# Designing an antibody against a DUF7674 protein

The target is a DUF7674 domain-containing protein from Thalassotalea marina. Its site is mostly helical and mixes acidic, aromatic and aliphatic side chains.

Target sequence: MFPELTAKMAVHEDFMTTSKMEVFAQATTNAIAEGQLTTASKYLSFIDNKLNTVSAQAYEYIDVYYVEHLFWRANKATCQHGWPLLSKQLQQLYMDFHGKAACD

Starting antibody Fv: VH: QVQLQESGPGLVKPSQTLSLTCTVSGYSSTKHYYENWIRQHPGKGLEWIGYIDDGGSTNYNPSLKSRVTISRDTSKNQFSLKLSSVTAADTAVYYCARLKLGRSYWGQGTLVTVSS VL: DVVMTQSPLSLPVTLGQPASISCRSSQSLLTKYGVSLLEWFQQRPGQSPRLLIYGASRRASGVPDRFSGSGSGTDFTLKISRVEAEDVGVYYCYQSIQFPYTFGQGTKLEIK

This is the structural model for those sequences.
């Protein structure tokens, strides 16, 4: 699933649905909650790099359906472990939407 | 947070140009946002006038296109509306708004009356 | 132009009861990303509009969970599960898929 999703975003960004972006955000949050921080960092880096190359439409949808959705229903420990894994760009997008850092 | 405030004259004579400025304040580091003008006639609904995006590209409502100019002064964090050849039909509350998916920031609105 | 048609235009509701507002667009609002570019705004008396729902179904930040949106394509609904006094105002649907961007006529919600 995630390698296929990564390939779709690399080649066919216009066909990735916002539901799949939210699923990917939840998969990232779950990886952090389960202590799989290398996996989570790989997912976050992929998204961070894509934000630099995608169209304005795709940028907005990733912002709202992936980045905004990170840490959905996450406990405090997950936020504390996961927040430092986000790049400055991802942290800024999250804070611009939510008004605060994860679980603050 | 981003805050918007309209400024400009509340009374404009027919055939003249309505000119409003929106001052944007507060912190934002995001890309791909749209700075809009929207108006509301007395006792009626909302009408989109147009926008200028963060790259300076404009789009206007075709019903107003020949009379509308929206511009930006990035050094002052302002964007402006000019509506030429106004009539009483242009009397409305004018809002500036920064719109992007999932968020909207609106000024308080300013009433502009077109009257002799 | 995409015509946005709201129903009803006037909605008297008993405090604590549910309310439902319909919006129909003359063209599909569905994007290739699977989201419908349909937003709901609330305008309380004397105030600027406030975003309630975006993408047809997502609540904006700070919006109570008694507000929900549904629908896709051309038919959309805003629901308030239990109307409170602060919910009085006019509700607008809005499309941003094609120029000119357009609003519905508004639905005035009142406590009867």
């Amino acid at each position: 699933m995630f390698p296929e999703l990564t390939a779709k975003m690399a080649v066919h960004e216009d066909f990735m649905t916002t539901s799949k972006m939210e699923v990917f955000a939840q998969a990232t949050t779950n990886a952090i909650a389960e202590g799989q921080l290398t996996t989570a960092s790989k997912y976050l880096s992929f998204i961070d790099n894509k934000l630099n190359t995608v169209s304005a439409q795709a940028y907005e949808y990733i912002d709202v359906y992936y980045v905004e959705h990170l840490f959905w229903r996450a406990n405090k420990a997950t936020c504390q472990h996961g927040w430092p894994l986000l790049s400055k760009q991802l942290q800024q997008l999250y804070m611009d939407f939510h008004g605060k850092a994860a679980c603050d | 947070q981003v805050q918007l405030q309209e400024s400009g004259p509340g009374l404009v004579k027919p055939s003249q140009t309505l000119s409003l400025t929106c001052t944007v304040s507060g912190y934002s580091s995001t890309k791909h946002y749209y700075e809009n003008w929207i108006r509301q006639h007395p006792g009626k609904g909302l009408e989109w006038i147009g926008y200028i995006d963060d790259g300076g590209s404009t789009n206007y409502n075709p019903s107003l296109k020949s009379r509308v100019t929206i511009s930006r002064d990035t050094s002052k964090n302002q964007f402006s509306l000019k509506l030429s050849s106004v009539t009483a039909a242009d009397t409305a509350v004018y809002y500036c708004a920064r719109l992007k998916l999932g968020r909207s920031y609106w000024g308080q609105g300013t009433l502009v009356t077109v009257s002799s | 132009d995409v015509v946005m048609t709201q129903s009803p235009l006037s909605l008297p509701v008993t405090l604590g009861q549910p309310a439902s507002i319909s919006c129909r667009s003359s063209q599909s609002l569905l994007t290739k990303y699977g989201v419908s570019l349909l937003e709901w705004f609330q305008q309380r008396p004397g105030q600027s509009p406030r975003l309630l729902i975006y993408g047809a179904s997502r609540r904006a930040s700070g919006v109570p969970d008694r507000f929900s949106g549904s629908g896709s394509g051309t038919d959309f609904t805003l629901k308030i599960s239990r109307v409170e006094a602060e919910d009085v105002g006019v509700y607008y649907c809005y499309q941003s898929i094609q120029f000119p961007y357009t609003f519905g006529q508004g639905t005035k919600l009142e406590i009867k």

Every structure and binding effect described here is computed rather than measured. Numbering is sequential along each chain, and antibody residues are marked heavy or light. Each step mutates the incumbent, the best design so far.

## Step 1

Does heavy K100→E + L101→M make a better binder than the starting design?

No, it is predicted to be far poorer. Heavy L101 sits against target Y61 and V64, while heavy K100 grazes target E60 and D63. The variant cannot be placed reliably, but glutamate plausibly repels those acids.

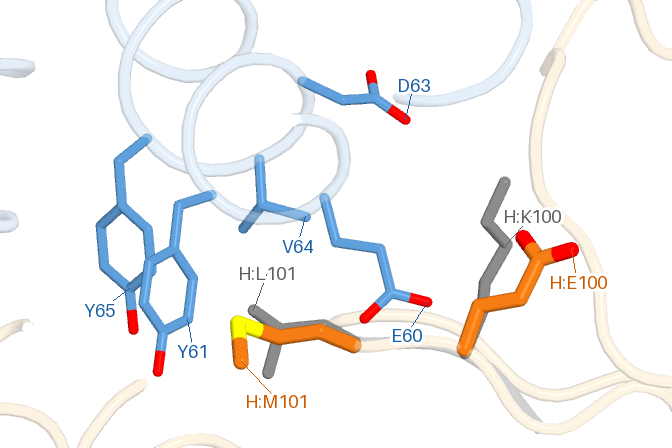
Heavy K100→E + L101→M near target E60, Y61, D63 and V64, with old side chains gray, new ones orange and target residues blue. Only one of the repeated predictions is pictured each time, with dashes for its possible hydrogen bonds; the text counts only contacts that most of the models share.

## Step 2

Is light K32→S + Y33→E + R58→N + F99→G an upgrade or a downgrade?

A large predicted downgrade, with no dependable model of the complex. The salt bridges from light K32 to target D14 and light R58 to target E22 lose their positive partners. Light Y33, which rests on target D14, A58 and Y61, becomes an acid. Any of these could matter.

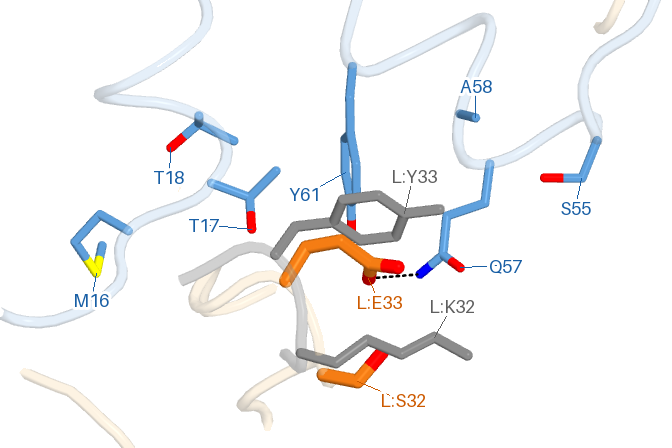
Light Y33→E + K32→S beside target T18, A58 and Y61.

## Step 3

Is heavy Y34→F + L101→P + light Y54→F + R58→W an improvement?

No, modelled binding falls sharply, and the binding geometry is uncertain. Proline may distort the loop at heavy 101, and tryptophan cannot reproduce light R58's salt bridge to target E22.

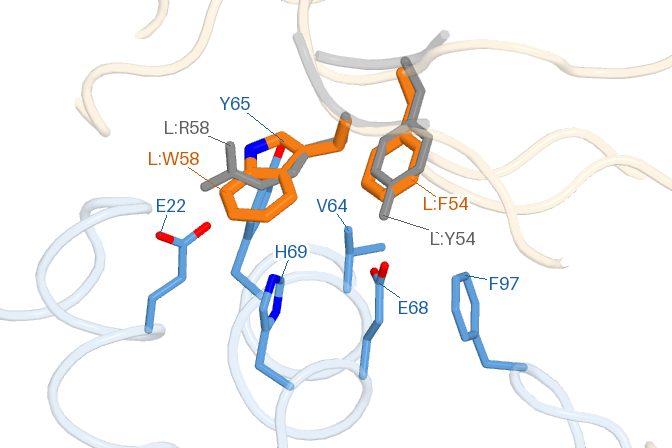
Light R58→W + Y54→F with target E22, V64, Y65 and F97.

## Step 4

Where does heavy R103→F + light Y54→I stand relative to the incumbent?

Behind it in predicted binding. Heavy R103 pairs with target D63 and D96, and light Y54 lies against target V64 and F97. No trustworthy structure emerges, but the hydrophobic replacements probably sacrifice both charge pairing and fit.

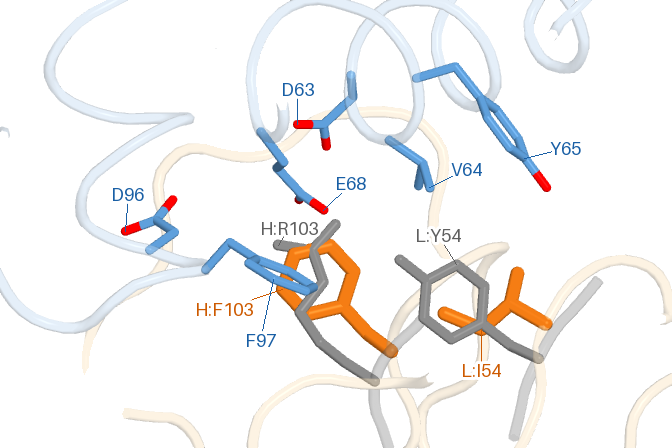
Heavy R103→F + light Y54→I near target D63, V64, D96 and F97.

## Step 5

How does heavy Y27→W + Y105→N + light Y33→Q + V35→Y affect recognition?

Predicted recognition suffers. The heavy tyrosines only skim the target, whereas light Y33 and V35 both meet target Y61. Removing one ring and adding another there may spoil the fit, though the new arrangement is unresolved.

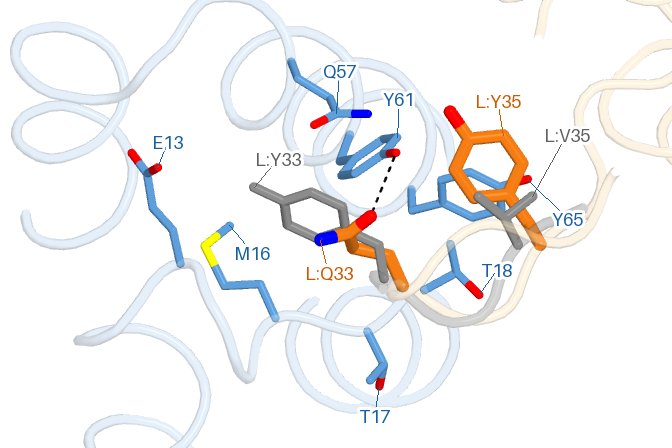
Light Y33→Q + V35→Y around target T18, Y61 and Y65.

## Step 6

Does heavy S28→G + Y34→P + light T31→S + G55→N give a better binder?

No, a much poorer one is expected, with no clear placement. All four original residues touch the target only lightly, so contacts do not explain this. Changes involving glycine and proline may reshape the loops.

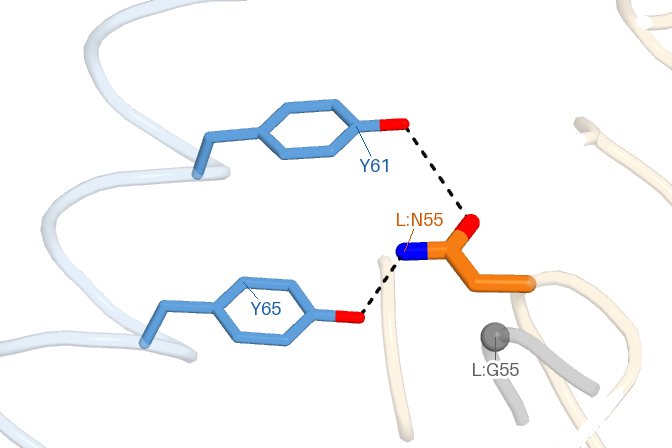
Light G55→N beside target Y61 and Y65.

## Step 7

For binding, is heavy G102→D + light Y33→I an upgrade or a downgrade?

A computed downgrade. Light I33 keeps the backbone hydrogen bond to target T18 and contact with target Y61, but loses target D14 and A58. Heavy D102 reaches target V64 and F97 while bringing its charge close to target E68. Repulsion and lost packing may outweigh the gains, which include a salt bridge from heavy R103 to target E68.

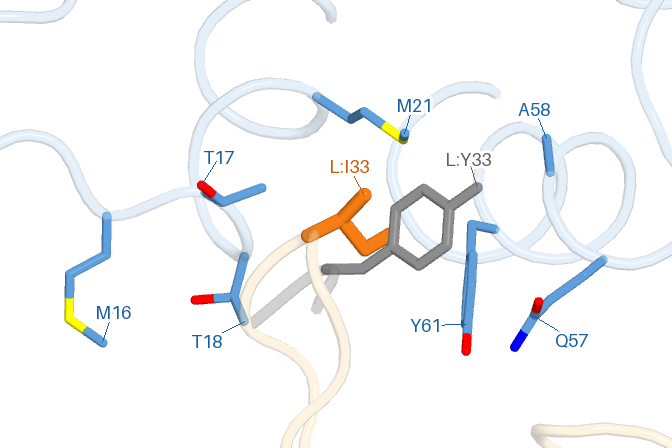
Light Y33→I with target T18, A58 and Y61.

## Step 8

Does heavy S29→Y + light K32→S improve on the incumbent?

Yes, predicted binding improves, and both mutations carry forward. Where serine merely brushed target Q92, heavy Y29 lies along target Q89, Q92 and L93, its backbone hydrogen-bonding to target D96. Heavy K31's backbone also bonds to target Y59. These gains apparently offset losing light K32's salt bridge to target D14.

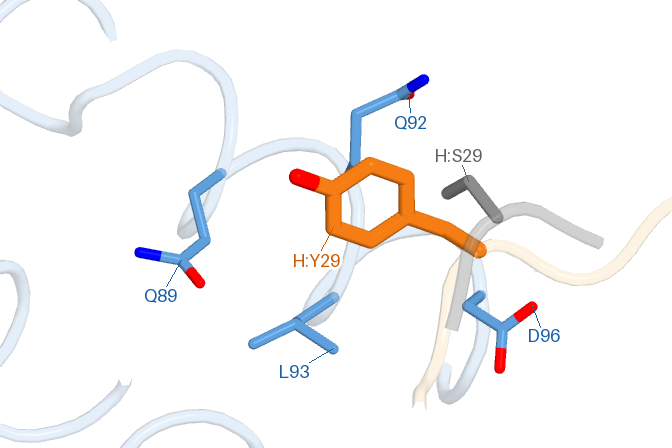
Heavy S29→Y beside target Q89, Q92, L93 and D96.

## Step 9

Where does heavy Y29→Q + L101→F + R103→V + light Y54→D stand?

Far behind the incumbent, by prediction, and without a credible bound structure. Valine cannot make heavy R103's salt bridges, phenylalanine may crowd heavy 101's niche, and light D54 puts charge where a ring met target V64 and F97. Their effects cannot be separated.

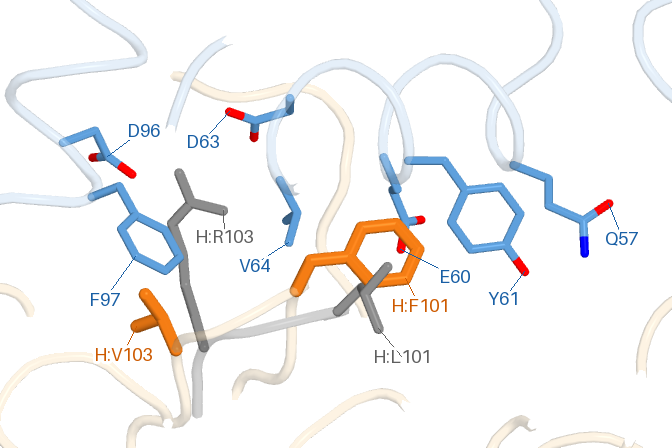
Heavy L101→F + R103→V, laid onto the earlier design's pose, near target Y61, D63, V64 and D96.

## Step 10

What does heavy T30→D + Y34→L do to recognition?

Modelled recognition suffers greatly. Heavy T30 rests on target L93, whereas aspartate sits near target D63 and D96, suggesting repulsion. Heavy 34 loses its faint contacts, heavy Y29 leaves target L93, and heavy K31 loses its hydrogen bond to target Y59.

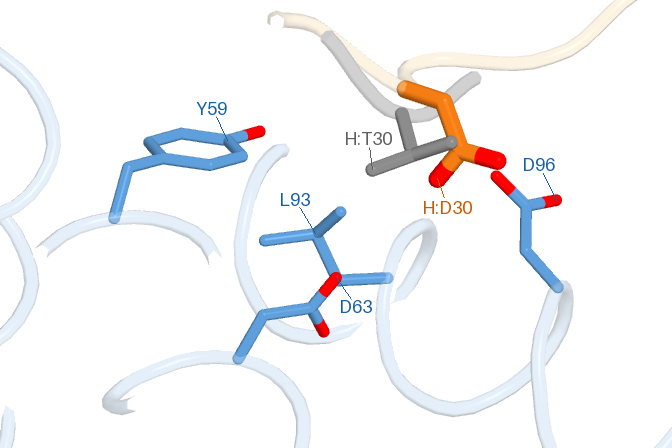
Heavy T30→D among target Y59, D63, L93 and D96.

## Step 11

Is the heavy K31→R + light R58→F version a better binder?

No, it is computed to be far poorer. The heavy mutation preserves charge beside target Y59, but the light one removes an arginine bridging target E22 and E68. That loss seems the likelier cause, although no reliable complex confirms it.

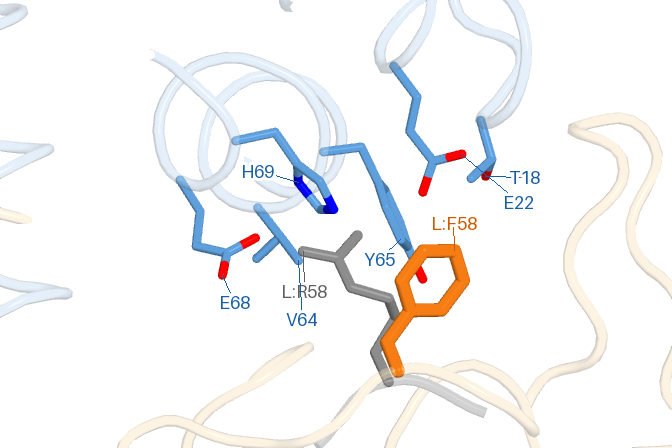
Light R58→F near target E22, Y65 and E68.

## Step 12

Is heavy E35→Y + N59→S + K100→R + light T31→D an upgrade or a downgrade?

A predicted upgrade, and the new incumbent. Heavy K100 leaned on target E60; arginine also reaches target Y59 and forms a salt bridge with target D63. Light D31 turns a glancing contact with target Y61 into packing and a hydrogen bond. Heavy 35 and 59 make no lasting contact.

Target D96 gains a hydrogen bond from heavy T30 but loses its bonds to heavy Y29 and R103, and heavy Y29 slips off target L93. The new interactions presumably outweigh these losses.

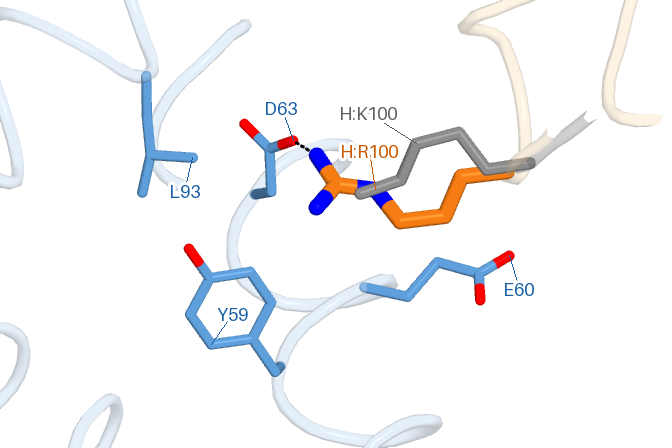
Heavy K100→R with target Y59, E60 and D63.

## Step 13

Is heavy R100→M + light L37→I + Y54→K + S61→K an improvement?

No, it is a large predicted setback, leaving the orientation uncertain. Methionine cannot keep the salt bridge to target D63. Lysines may also disrupt the hydrogen bonds from light Y54 to target E68 and light S61 to target F97's backbone. Positive charge alone seems insufficient.

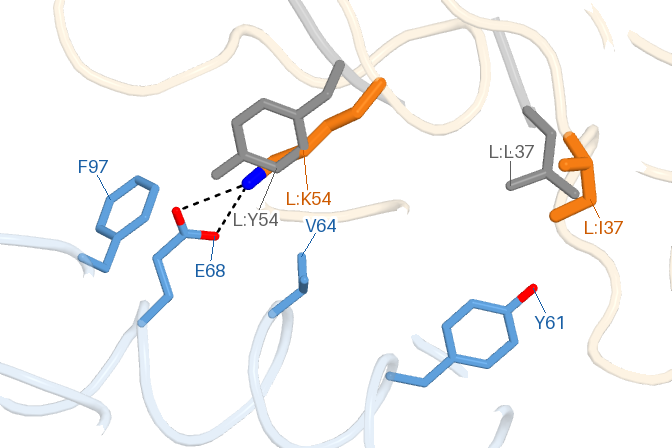
Light Y54→K + L37→I near target Y61, V64, E68 and F97.

## Step 14

Where does heavy Y29→S + Y33→H + light A56→V + F99→L stand?

Ahead in predicted binding, so all four are kept. Heavy Y29 by now rests only on target Q92, so returning to serine may cost little. The other three positions lack steady target contacts before and after. Heavy R103 gains contact with target V64, but the contacts do not clearly explain the improvement.

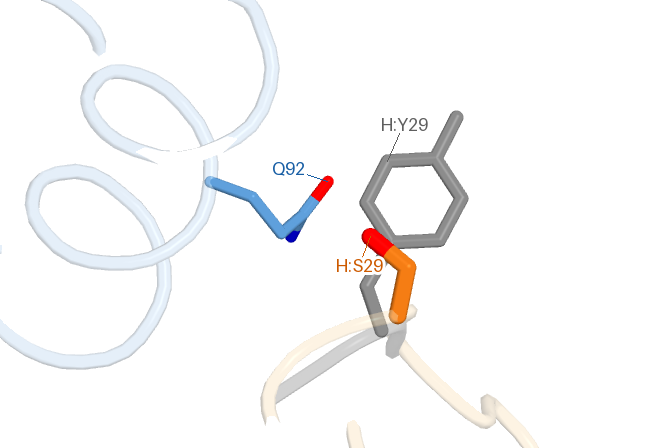
Heavy Y29→S beside target Q92.

## Step 15

How does heavy T30→S + light G34→P affect recognition?

Computed recognition improves, and both are retained. Heavy S30 keeps the hydrogen bond to target D96 while giving up target Q92 and L93. Light 34, previously unengaged, gains a backbone hydrogen bond to target T18. Light Y33 settles onto target T18 and A58 as light V35 leaves target T18. Proline may steady this loop, though neither mutation is tested alone.

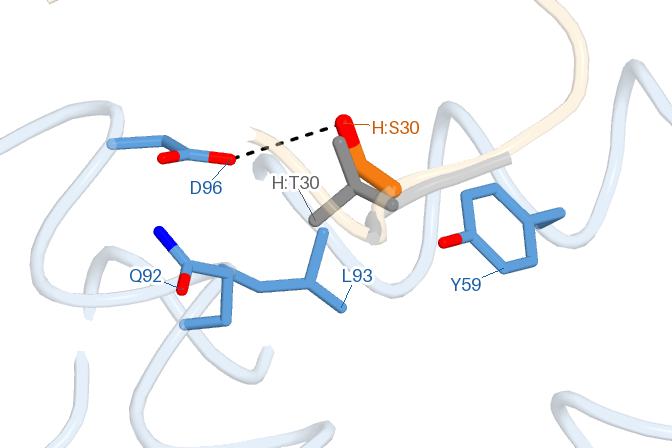
Heavy T30→S near target Q92, L93 and D96.

## What this target wants

The best design comes from step 15 and is predicted to bind far better than the start, with a confidently modelled interface.

Final sequence: VH: QVQLQESGPGLVKPSQTLSLTCTVSGYSSSKHHYYNWIRQHPGKGLEWIGYIDDGGSTSYNPSLKSRVTISRDTSKNQFSLKLSSVTAADTAVYYCARLRLGRSYWGQGTLVTVSS VL: DVVMTQSPLSLPVTLGQPASISCRSSQSLLDSYPVSLLEWFQQRPGQSPRLLIYGVSRRASGVPDRFSGSGSGTDFTLKISRVEAEDVGVYYCYQSIQLPYTFGQGTKLEIK

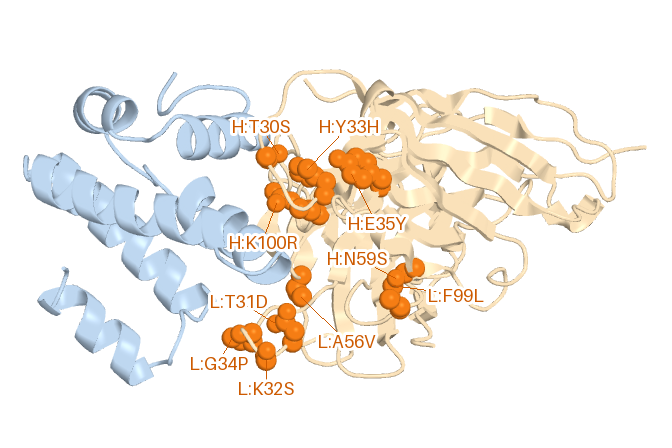
The final complex, with the target pale blue, the binder pale orange and side chains that differ from the start as orange spheres.

The predictions favor well-placed arginines facing the target's acids: heavy R100 at target D63, heavy R103 at target D63 and E68, and light R58 at target E22 and E68.

They also favor aliphatic heavy L101 and light V35 and aromatic light Y33 and Y54, which together cover target Y61, V64, Y65 and F97. Heavy K31 and H32 rest on target Y59. Small polar residues supply hydrogen bonds: heavy S28 and S30 to target D96, light D31 to target Q57 and Y61, and light S61 to target F97's backbone. Light P34 adds its backbone bond to target T18.

The predictions disfavor acids near the target's own, as at heavy 30, 100 and 102, although an acid with hydrogen-bond partners is accommodated at light 31. Variants replacing heavy L101 or R103, or light Y33, Y54 or R58, all fare worse. Because every step combines mutations, these preferences for individual positions remain inferences.